The target is a helix-turn-helix domain protein from Gemmata.

Target sequence: MARPATPMFPEPTAEEICSEGALSPDGAAEFTSLSRPEIDRAIARGEIEIFRYGRRVLIAKREAVRWLATYLEASRQNAGRI

Starting nanobody, numbered sequentially: QVQLQESGGGSVQPGGSLTLSCAASGYTYSILSTGWFRQAPGKENEGVAAISVNGGSTTYADSVKGRFTISRDNAKDTVYLRMNSLKPEDTAIYYCASKGLSGRTSRRLIYWGQGTQVTVSS

This is the structural model for those sequences.
């Protein structure tokens, strides 16, 4: 099965990505029930997409949900290796 | 992972209508946009229509404007392509594809369906 090139596949805007809401890093920690340092590490490692408004960082709720799912998957696999 | 499943293809006479469906499953919360693409025998791939996750942005190829309508049912994680006034030149394999979040700025993941045949002939 051949896959076509994607020249008409437009990049969604930040507004579209954040259409269900956006969170500060503190808000993301509260939303995911993880520590703020864990959110900060994810940002630093490039694991969670962010938007910057001046010095403020915003994380789309959709991205927080996506990232949490991958975080929980990885944590289960690591924790299961006792 | 996101899986896409197309349905609704088939054969119709010129002037007829078909509606294609693209049902998403898996980590559908990561989907940002979904589009329809087609490849006819002996022709290059063509983007047909695309819709954003919130339905606020739609695009259409000039060749289908006014005849095709893309829409989204968020409750079903399904995107539709309503094709009216079909012409023989619309005959192709139609693929849906979704662009999704990856956690990396500026790079998106692309998920593809397996394709569904649309044939418009007398």
């Amino acid at each position: 099965m051949a896959r076509p090139a994607t020249p008409m596949f437009p990049e969604p805007t930040a507004e579209e990505i954040c259409s269900e809401g956006a969170l500060s890093p503190d808000g993301a920690a509260e939303f995911t029930s993880l520590s703020r340092p864990e959110i900060d590490r994810a940002i630093a490692r490039g694991e969670i997409e962010i938007f910057r408004y001046g010095r403020r960082v915003l994380i789309a709720k959709r991205e927080a949900v996506r990232w949490l799912a991958t975080y929980l998957e990885a944590s289960r696999q690591n924790a299961g290796r006792i | 992972q996101v899986q896409l499943q197309e349905s609704g293809g088939g054969s119709v006479q010129p002037g007829g209508s078909l509606t294609l469906s693209c049902a998403a499953s898996g980590y559908t919360y990561s989907i940002l946009s979904t589009g329809w693409f087609r490849q006819a025998p002996g022709k290059e791939n063509e983007g047909v229509a695309a819709i954003s996750v919130n339905g606020g942005s739609t695009t259409y190829a000039d060749s289908v404007k006014g005849r095709f309508t893309i829409s989204r049912d968020n409750a079903k994680d399904t995107v539709y392509l309503r094709m009216n006034s079909l012409k023989p030149e619309d005959t192709a394999i139609y693929y849906c594809a979704s662009k999704g979040l990856s956690g990396r700025t500026s790079r998106r993941l692309i998920y593809w369906g397996q394709g569904t045949q649309v044939t418009v002939s007398s």

All structures and binding outcomes here are model predictions, not laboratory measurements.

## Step 1: CDR1

In summary, swapping binder Tyr29 to Asn leaves predicted binding about level. The ring lies against target Val65 and Arg66, whereas Asn29 makes a backbone hydrogen bond to Arg62 as binder Ile31 loses its own. The trade looks even, and the starting design remains the running best.

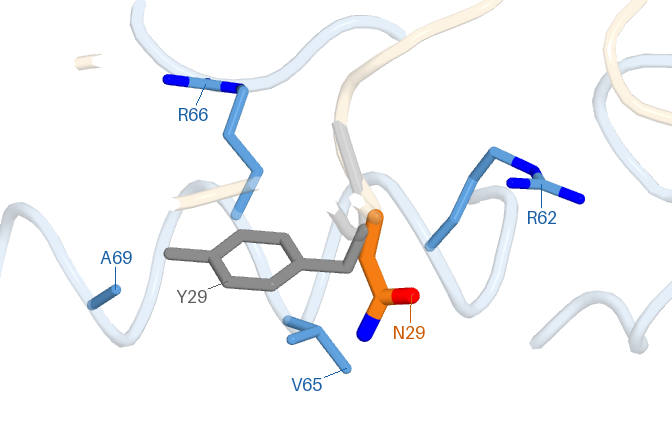
Tyr29 to Asn near target Arg62, Val65 and Arg66, with the old side chain gray, the new one orange and target residues blue. The close-ups each come from a single predicted structure, whose polar contacts are dashed; the text goes by what most predictions agree on, which may be fewer bonds.

## Step 2: CDR2

The Ser52 to Thr swap seems to do little for predicted binding. Thr keeps the hydrogen bond to target Glu16 and, with its extra methyl, reaches Pro10 and Pro12. The swap is not kept.

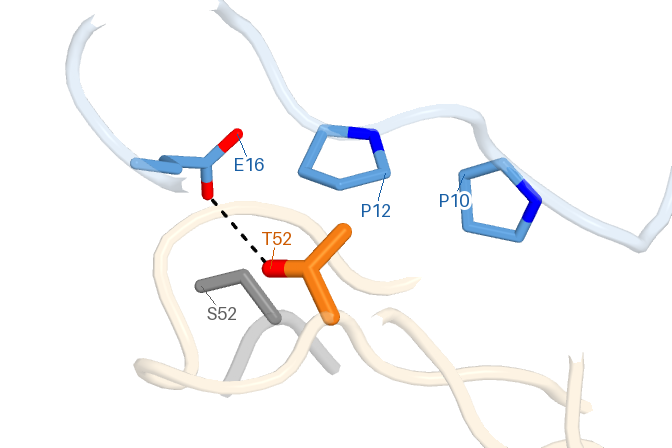
Ser52 to Thr beside target Pro10, Pro12 and Glu16.

## Step 3: CDR1 and CDR2

The thing to know about combining Tyr29 to Asn, Ser52 to Thr and Gly56 to Phe is that it strengthens the predicted interaction. Gly56 hardly reaches target Glu16, but Phe56 rests against it and forms a backbone hydrogen bond, as does binder Asn54. Since the other swaps are neutral singly, Phe56 plausibly contributes, though it is never tested alone. All three carry forward.

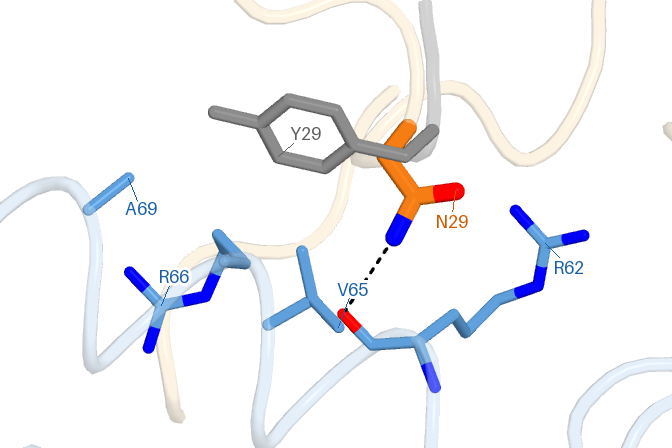
Tyr29 to Asn with target Arg62, Val65, Arg66 and Ala69.

## Step 4: CDR2 and CDR3

For Asn54 to His with Lys99 to Tyr, predicted binding moves upward. His54 holds on to target Glu16 and exchanges a hydrogen bond to Ser19 for contact with Glu20. Tyr99 stays against target Phe9 and replaces lysine's salt bridge to Glu11 with a hydrogen bond. An aromatic partner may suit Phe9, but the credit belongs to the pair, and both join the running best.

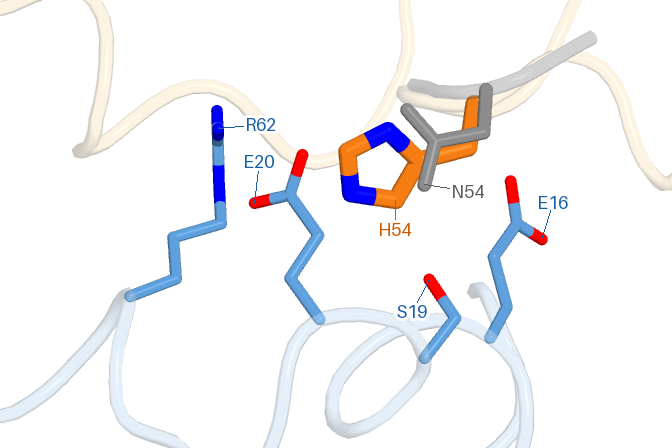
Asn54 to His near target Glu16, Ser19 and Glu20.

## Step 5: Two loop glycines

Gly55 to Leu with Gly103 to Thr seems to hurt predicted binding badly. The model finds no reliable placement for the binder. The glycines make backbone hydrogen bonds to target Glu16 and Arg66 respectively, and a side chain could disfavor the loop shape behind either. Both glycines stay.

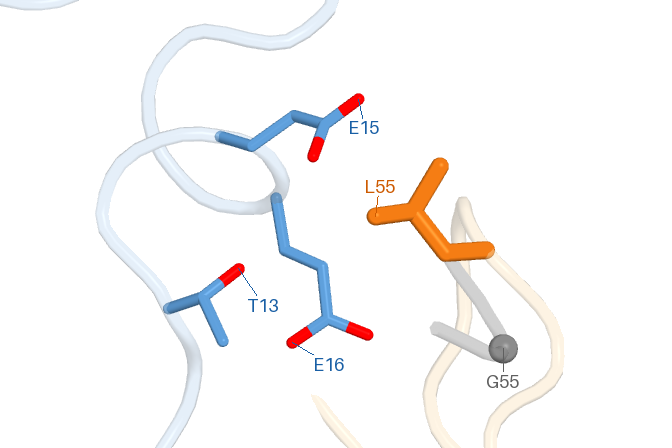
Gly55 to Leu near target Thr13, Glu15 and Glu16.

## Step 6: CDR1 and CDR3

Together, Gly35 to Pro, Arg104 to Leu and Ile110 to Lys greatly weaken the predicted interaction. No dependable complex emerges. Leu cannot supply Arg104's salt bridge to target Glu47, Lys puts a charge where Ile110 meets Phe9, and Pro may distort the binder's strand. Any could be responsible, and none is kept.

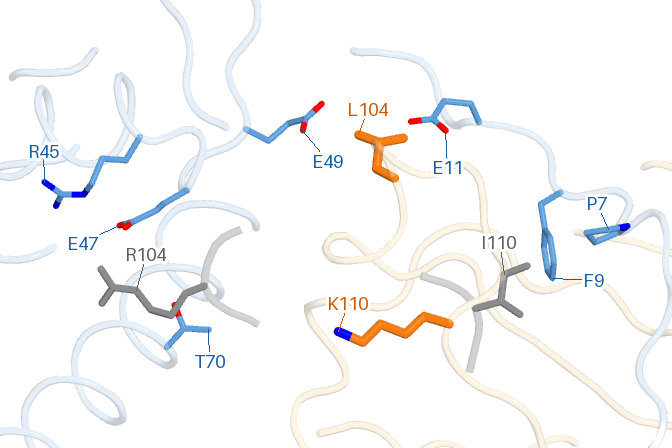
Arg104 to Leu and Ile110 to Lys, laid onto the earlier pose, near target Phe9, Arg45 and Glu47.

## Step 7: CDR3

With Ser106 to Thr, the predicted direction is upward. Thr preserves serine's hydrogen bonds to the backbone of target Gly46 and its contact with Glu49, while also touching Ile48. The added methyl probably improves the fit without sacrificing the hydroxyl. This becomes the running best.

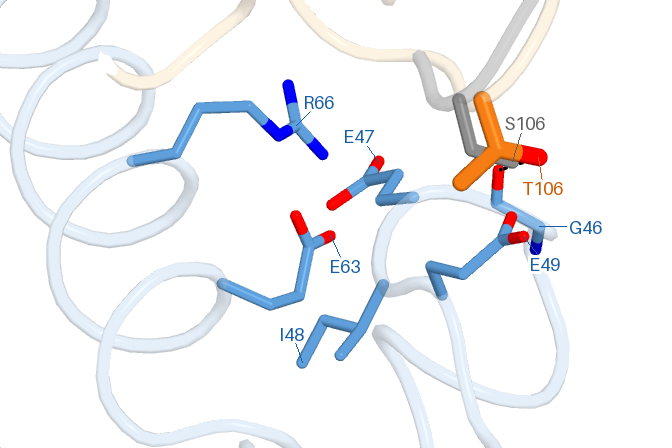
Ser106 to Thr beside target Gly46, Ile48 and Glu49.

## Step 8: CDR1

The Ile31 to Ser swap appears to do severe harm to predicted binding. The model cannot settle on a binding position. Ile31 bonds to target Arg62 through its backbone, which serine could also do, so the contacts do not explain the loss. Its hydrophobic bulk may support the loop, and Ile31 stays.

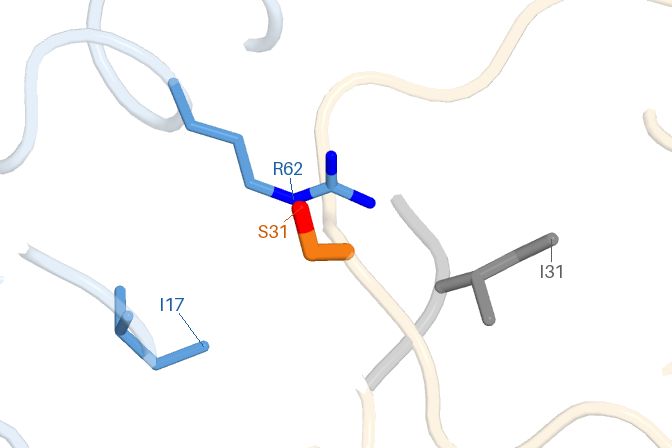
Ile31 to Ser, laid onto the earlier pose, near target Ile17 and Arg62.

## Step 9: CDR2 and CDR3

The point about Ala50 to Pro with Ser98 to Val is that it weakens the predicted interaction. Position 50 still touches target Pro10, and position 98 still only grazes Phe9. The contacts offer no explanation, though proline may strain its strand. Neither swap is kept.

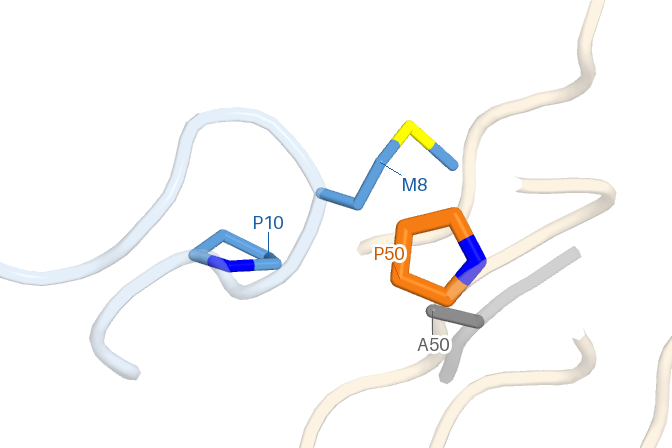
Ala50 to Pro beside target Met8 and Pro10.

## Step 10: All three loops

For Ser33 to Leu, Phe56 to Asn and Ser102 to Gly, predicted binding moves sharply downward. Leu33 meets target Phe9 but gives up serine's hydrogen bond to the Pro10 backbone. Asn56 and Gly102 lose their predecessors' backbone bonds to Glu16 and Arg66. The binder shifts and CDR1 loses contacts with target Arg62, suggesting that these anchors depend on one another. The running best stands.

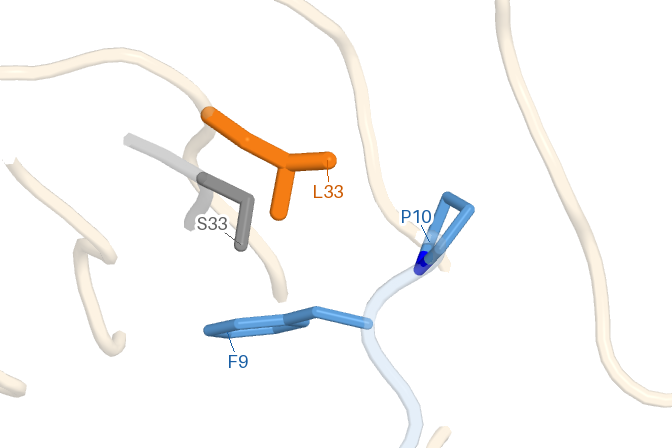
Ser33 to Leu beside target Phe9 and Pro10.

## Step 11: CDR1 and CDR3

Gly35 to Asp with Thr106 to Val seems to hurt predicted binding greatly. The binder docks differently, with Asp35 hydrogen-bonded to the backbone of target Met8 and Val106 lacking a stable partner. Valine has threonine's shape but no hydroxyl to offer Gly46, while Asp brings charge close to Phe9. Either could drive the move, and both are dropped.

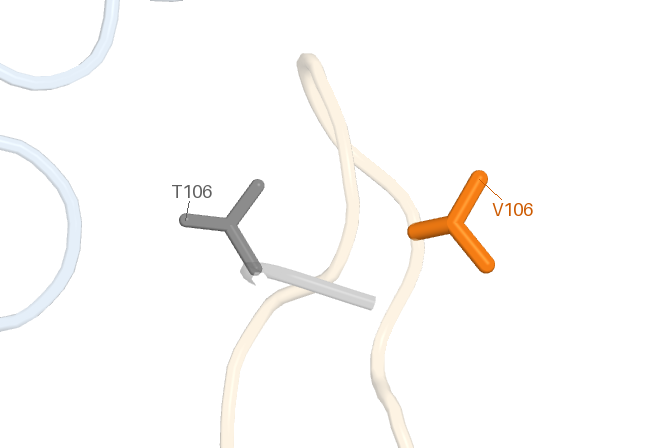
Thr106 to Val, with the old binder laid onto the new pose and no target residue close enough to draw.

## Step 12: CDR1 and CDR3

Asn29 to Asp with Ser102 to Gln leaves the predicted interaction essentially alone. Asp29 turns a contact with target Arg62 into a salt bridge and a backbone hydrogen bond. Gln102 loses serine's backbone bond to Arg66, although binder Thr105 picks one up. Gains and losses may cancel, and the running best is unchanged.

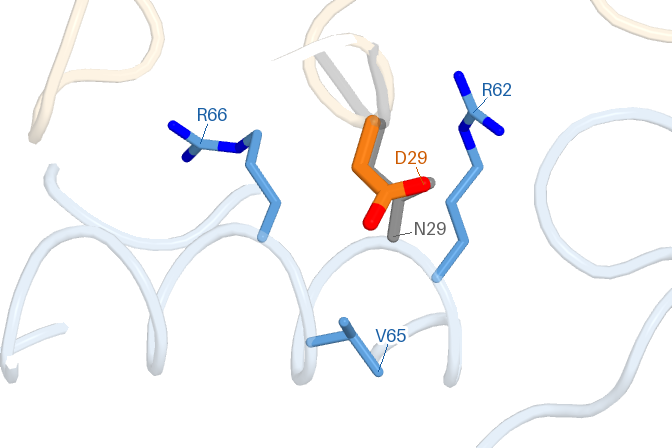
Asn29 to Asp with target Arg62, Val65 and Arg66.

## Step 13: CDR1 and CDR2

Taken together, Ser33 to Arg, Thr52 to Arg and Phe56 to Tyr send predicted binding steeply downward. Both arginines form salt bridges with target Glu16, but Thr52's fit against Pro10 and Pro12 disappears. Tyr56 finds no lasting contact, and the shifted binder loses CDR1 contacts with Arg62. The arginines may be too long for this space despite their complementary charge. None of the swaps is kept.

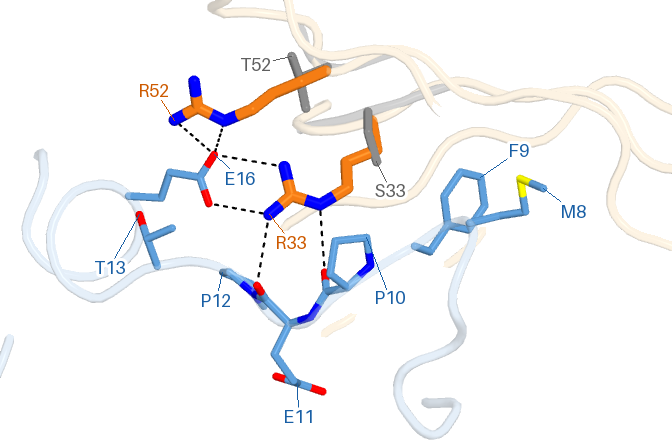
Ser33 to Arg and Thr52 to Arg near target Pro10, Pro12 and Glu16, with the old binder laid onto the new pose.

## Step 14: All three loops

Gly35 to Asn, Phe56 to Tyr and Gly103 to Tyr seem to make little difference to predicted binding. Asn35 goes beyond glycine's faint contact to hydrogen-bond with the backbone of target Phe9. Tyr56 engages Glu16 as Phe does, and Tyr103 trades a backbone bond to Arg66 for contact with Thr70. Neither glycine is therefore essential, which casts suspicion on Leu55 in step 5 without clearing Thr103. The running best stays.

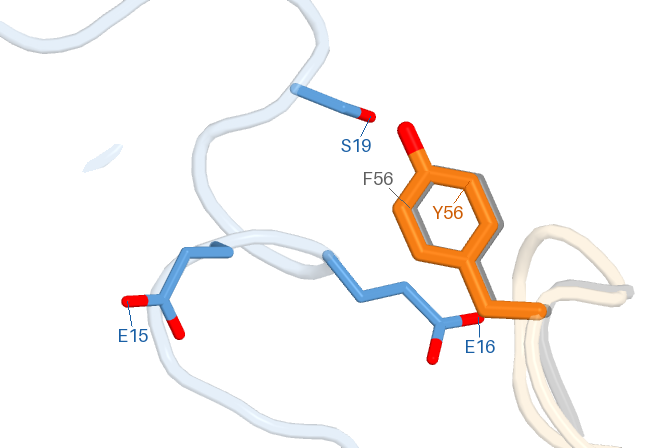
Phe56 to Tyr near target Glu15, Glu16 and Ser19.

## Step 15: CDR1 and CDR3

What matters about Tyr27 to Lys, Tyr99 to Arg and Leu101 to Arg is that they weaken the predicted interaction. Lys27 forms a salt bridge with target Glu73, Arg99 with Glu11, and Arg101 with Glu49 and Glu63. However, Arg101 also puts positive charge beside target Arg66, previously met by neutral leucine, and Phe9 loses an aromatic neighbor. Those costs may outweigh the salt bridges, and the swaps are dropped.

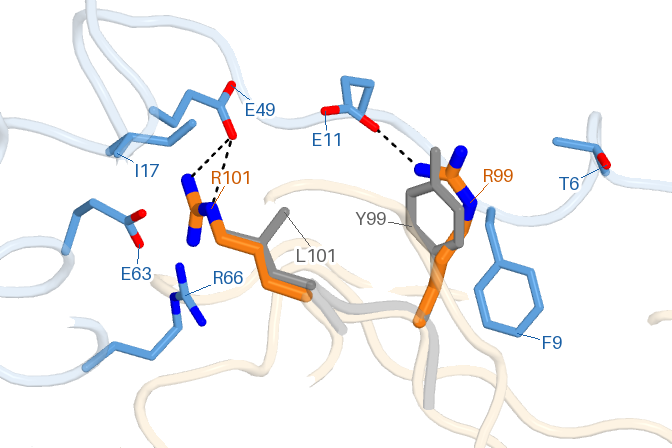
Leu101 to Arg and Tyr99 to Arg among target Phe9, Glu11, Glu49, Glu63 and Arg66.

## Step 16: CDR1

For Thr34 to Val with Gly35 to Phe, the predicted direction is sharply downward. The model yields no trustworthy arrangement. Both original residues only brush target Phe9, so lost contacts explain little. Since position 35 accommodates Asn in step 14, a large ring may simply crowd the site, though Val34 is not ruled out. Neither swap carries forward.

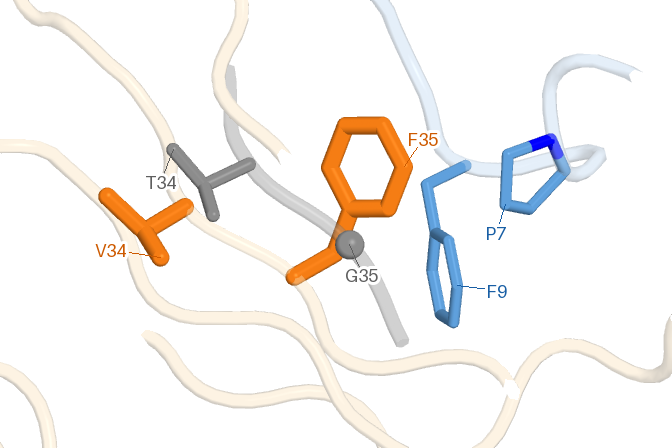
Gly35 to Phe and Thr34 to Val near target Pro7 and Phe9.

## Step 17: CDR1 and CDR3

Ser33 to Ala with Ser98 to Gln seems to do next to nothing to predicted binding. Ala33 gives up the hydrogen bond to target Pro10, while Gln98, like serine, scarcely meets Phe9. Given the results with Leu and Arg, small size may matter more at position 33 than the hydroxyl. The running best is retained.

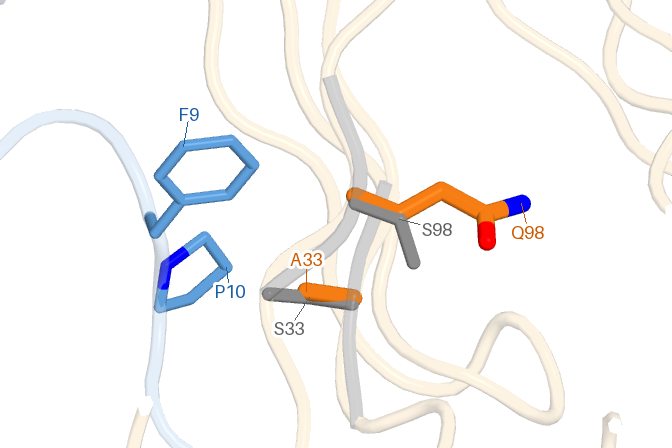
Ser33 to Ala and Ser98 to Gln near target Phe9 and Pro10.

## The overall best

The step 7 design is the overall best, with a confidently modelled interface and far better predicted binding than the start. It carries Tyr29 to Asn, Ser52 to Thr, Asn54 to His, Gly56 to Phe, Lys99 to Tyr and Ser106 to Thr.

Final sequence: QVQLQESGGGSVQPGGSLTLSCAASGYTNSILSTGWFRQAPGKENEGVAAITVHGFSTTYADSVKGRFTISRDNAKDTVYLRMNSLKPEDTAIYYCASYGLSGRTTRRLIYWGQGTQVTVSS

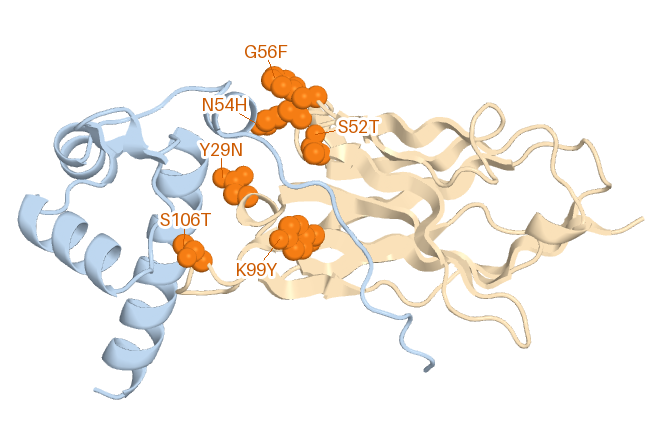
The final complex, with the target pale blue, the binder pale orange and side chains that differ from the start as orange spheres.

## What this target wants

The predictions favor hydrophobic and aromatic cover for target Phe9, supplied by binder Phe37, Ala97, Tyr99 and Ile110. Around target Pro10 and Pro12, they favor small side chains at binder positions 33, 50 and 52. Target Glu16 takes hydrogen bonds from Thr52 and the backbone of binder residues 54 to 56, with Gly retained at 55 and an aromatic ring at 56.

Target Arg62 and Arg66 are met largely by the backbone of CDR1 and CDR3, where the predictions favor keeping Ile31 and an uncharged Leu101. At binder position 106, threonine offers both a hydroxyl for target Gly46 and a methyl near Ile48. Binder Arg104 pairs with target Glu47, and Arg108 with Glu11 and Glu49.

The predictions argue against shrinking Ile31 to Ser. Less certainly, because these swaps come in groups, they disfavor long side chains at 33 and 52, Pro, Asp or Phe at 35, Pro at 50, Val at 106, and positive charges added merely because a glutamate is within reach.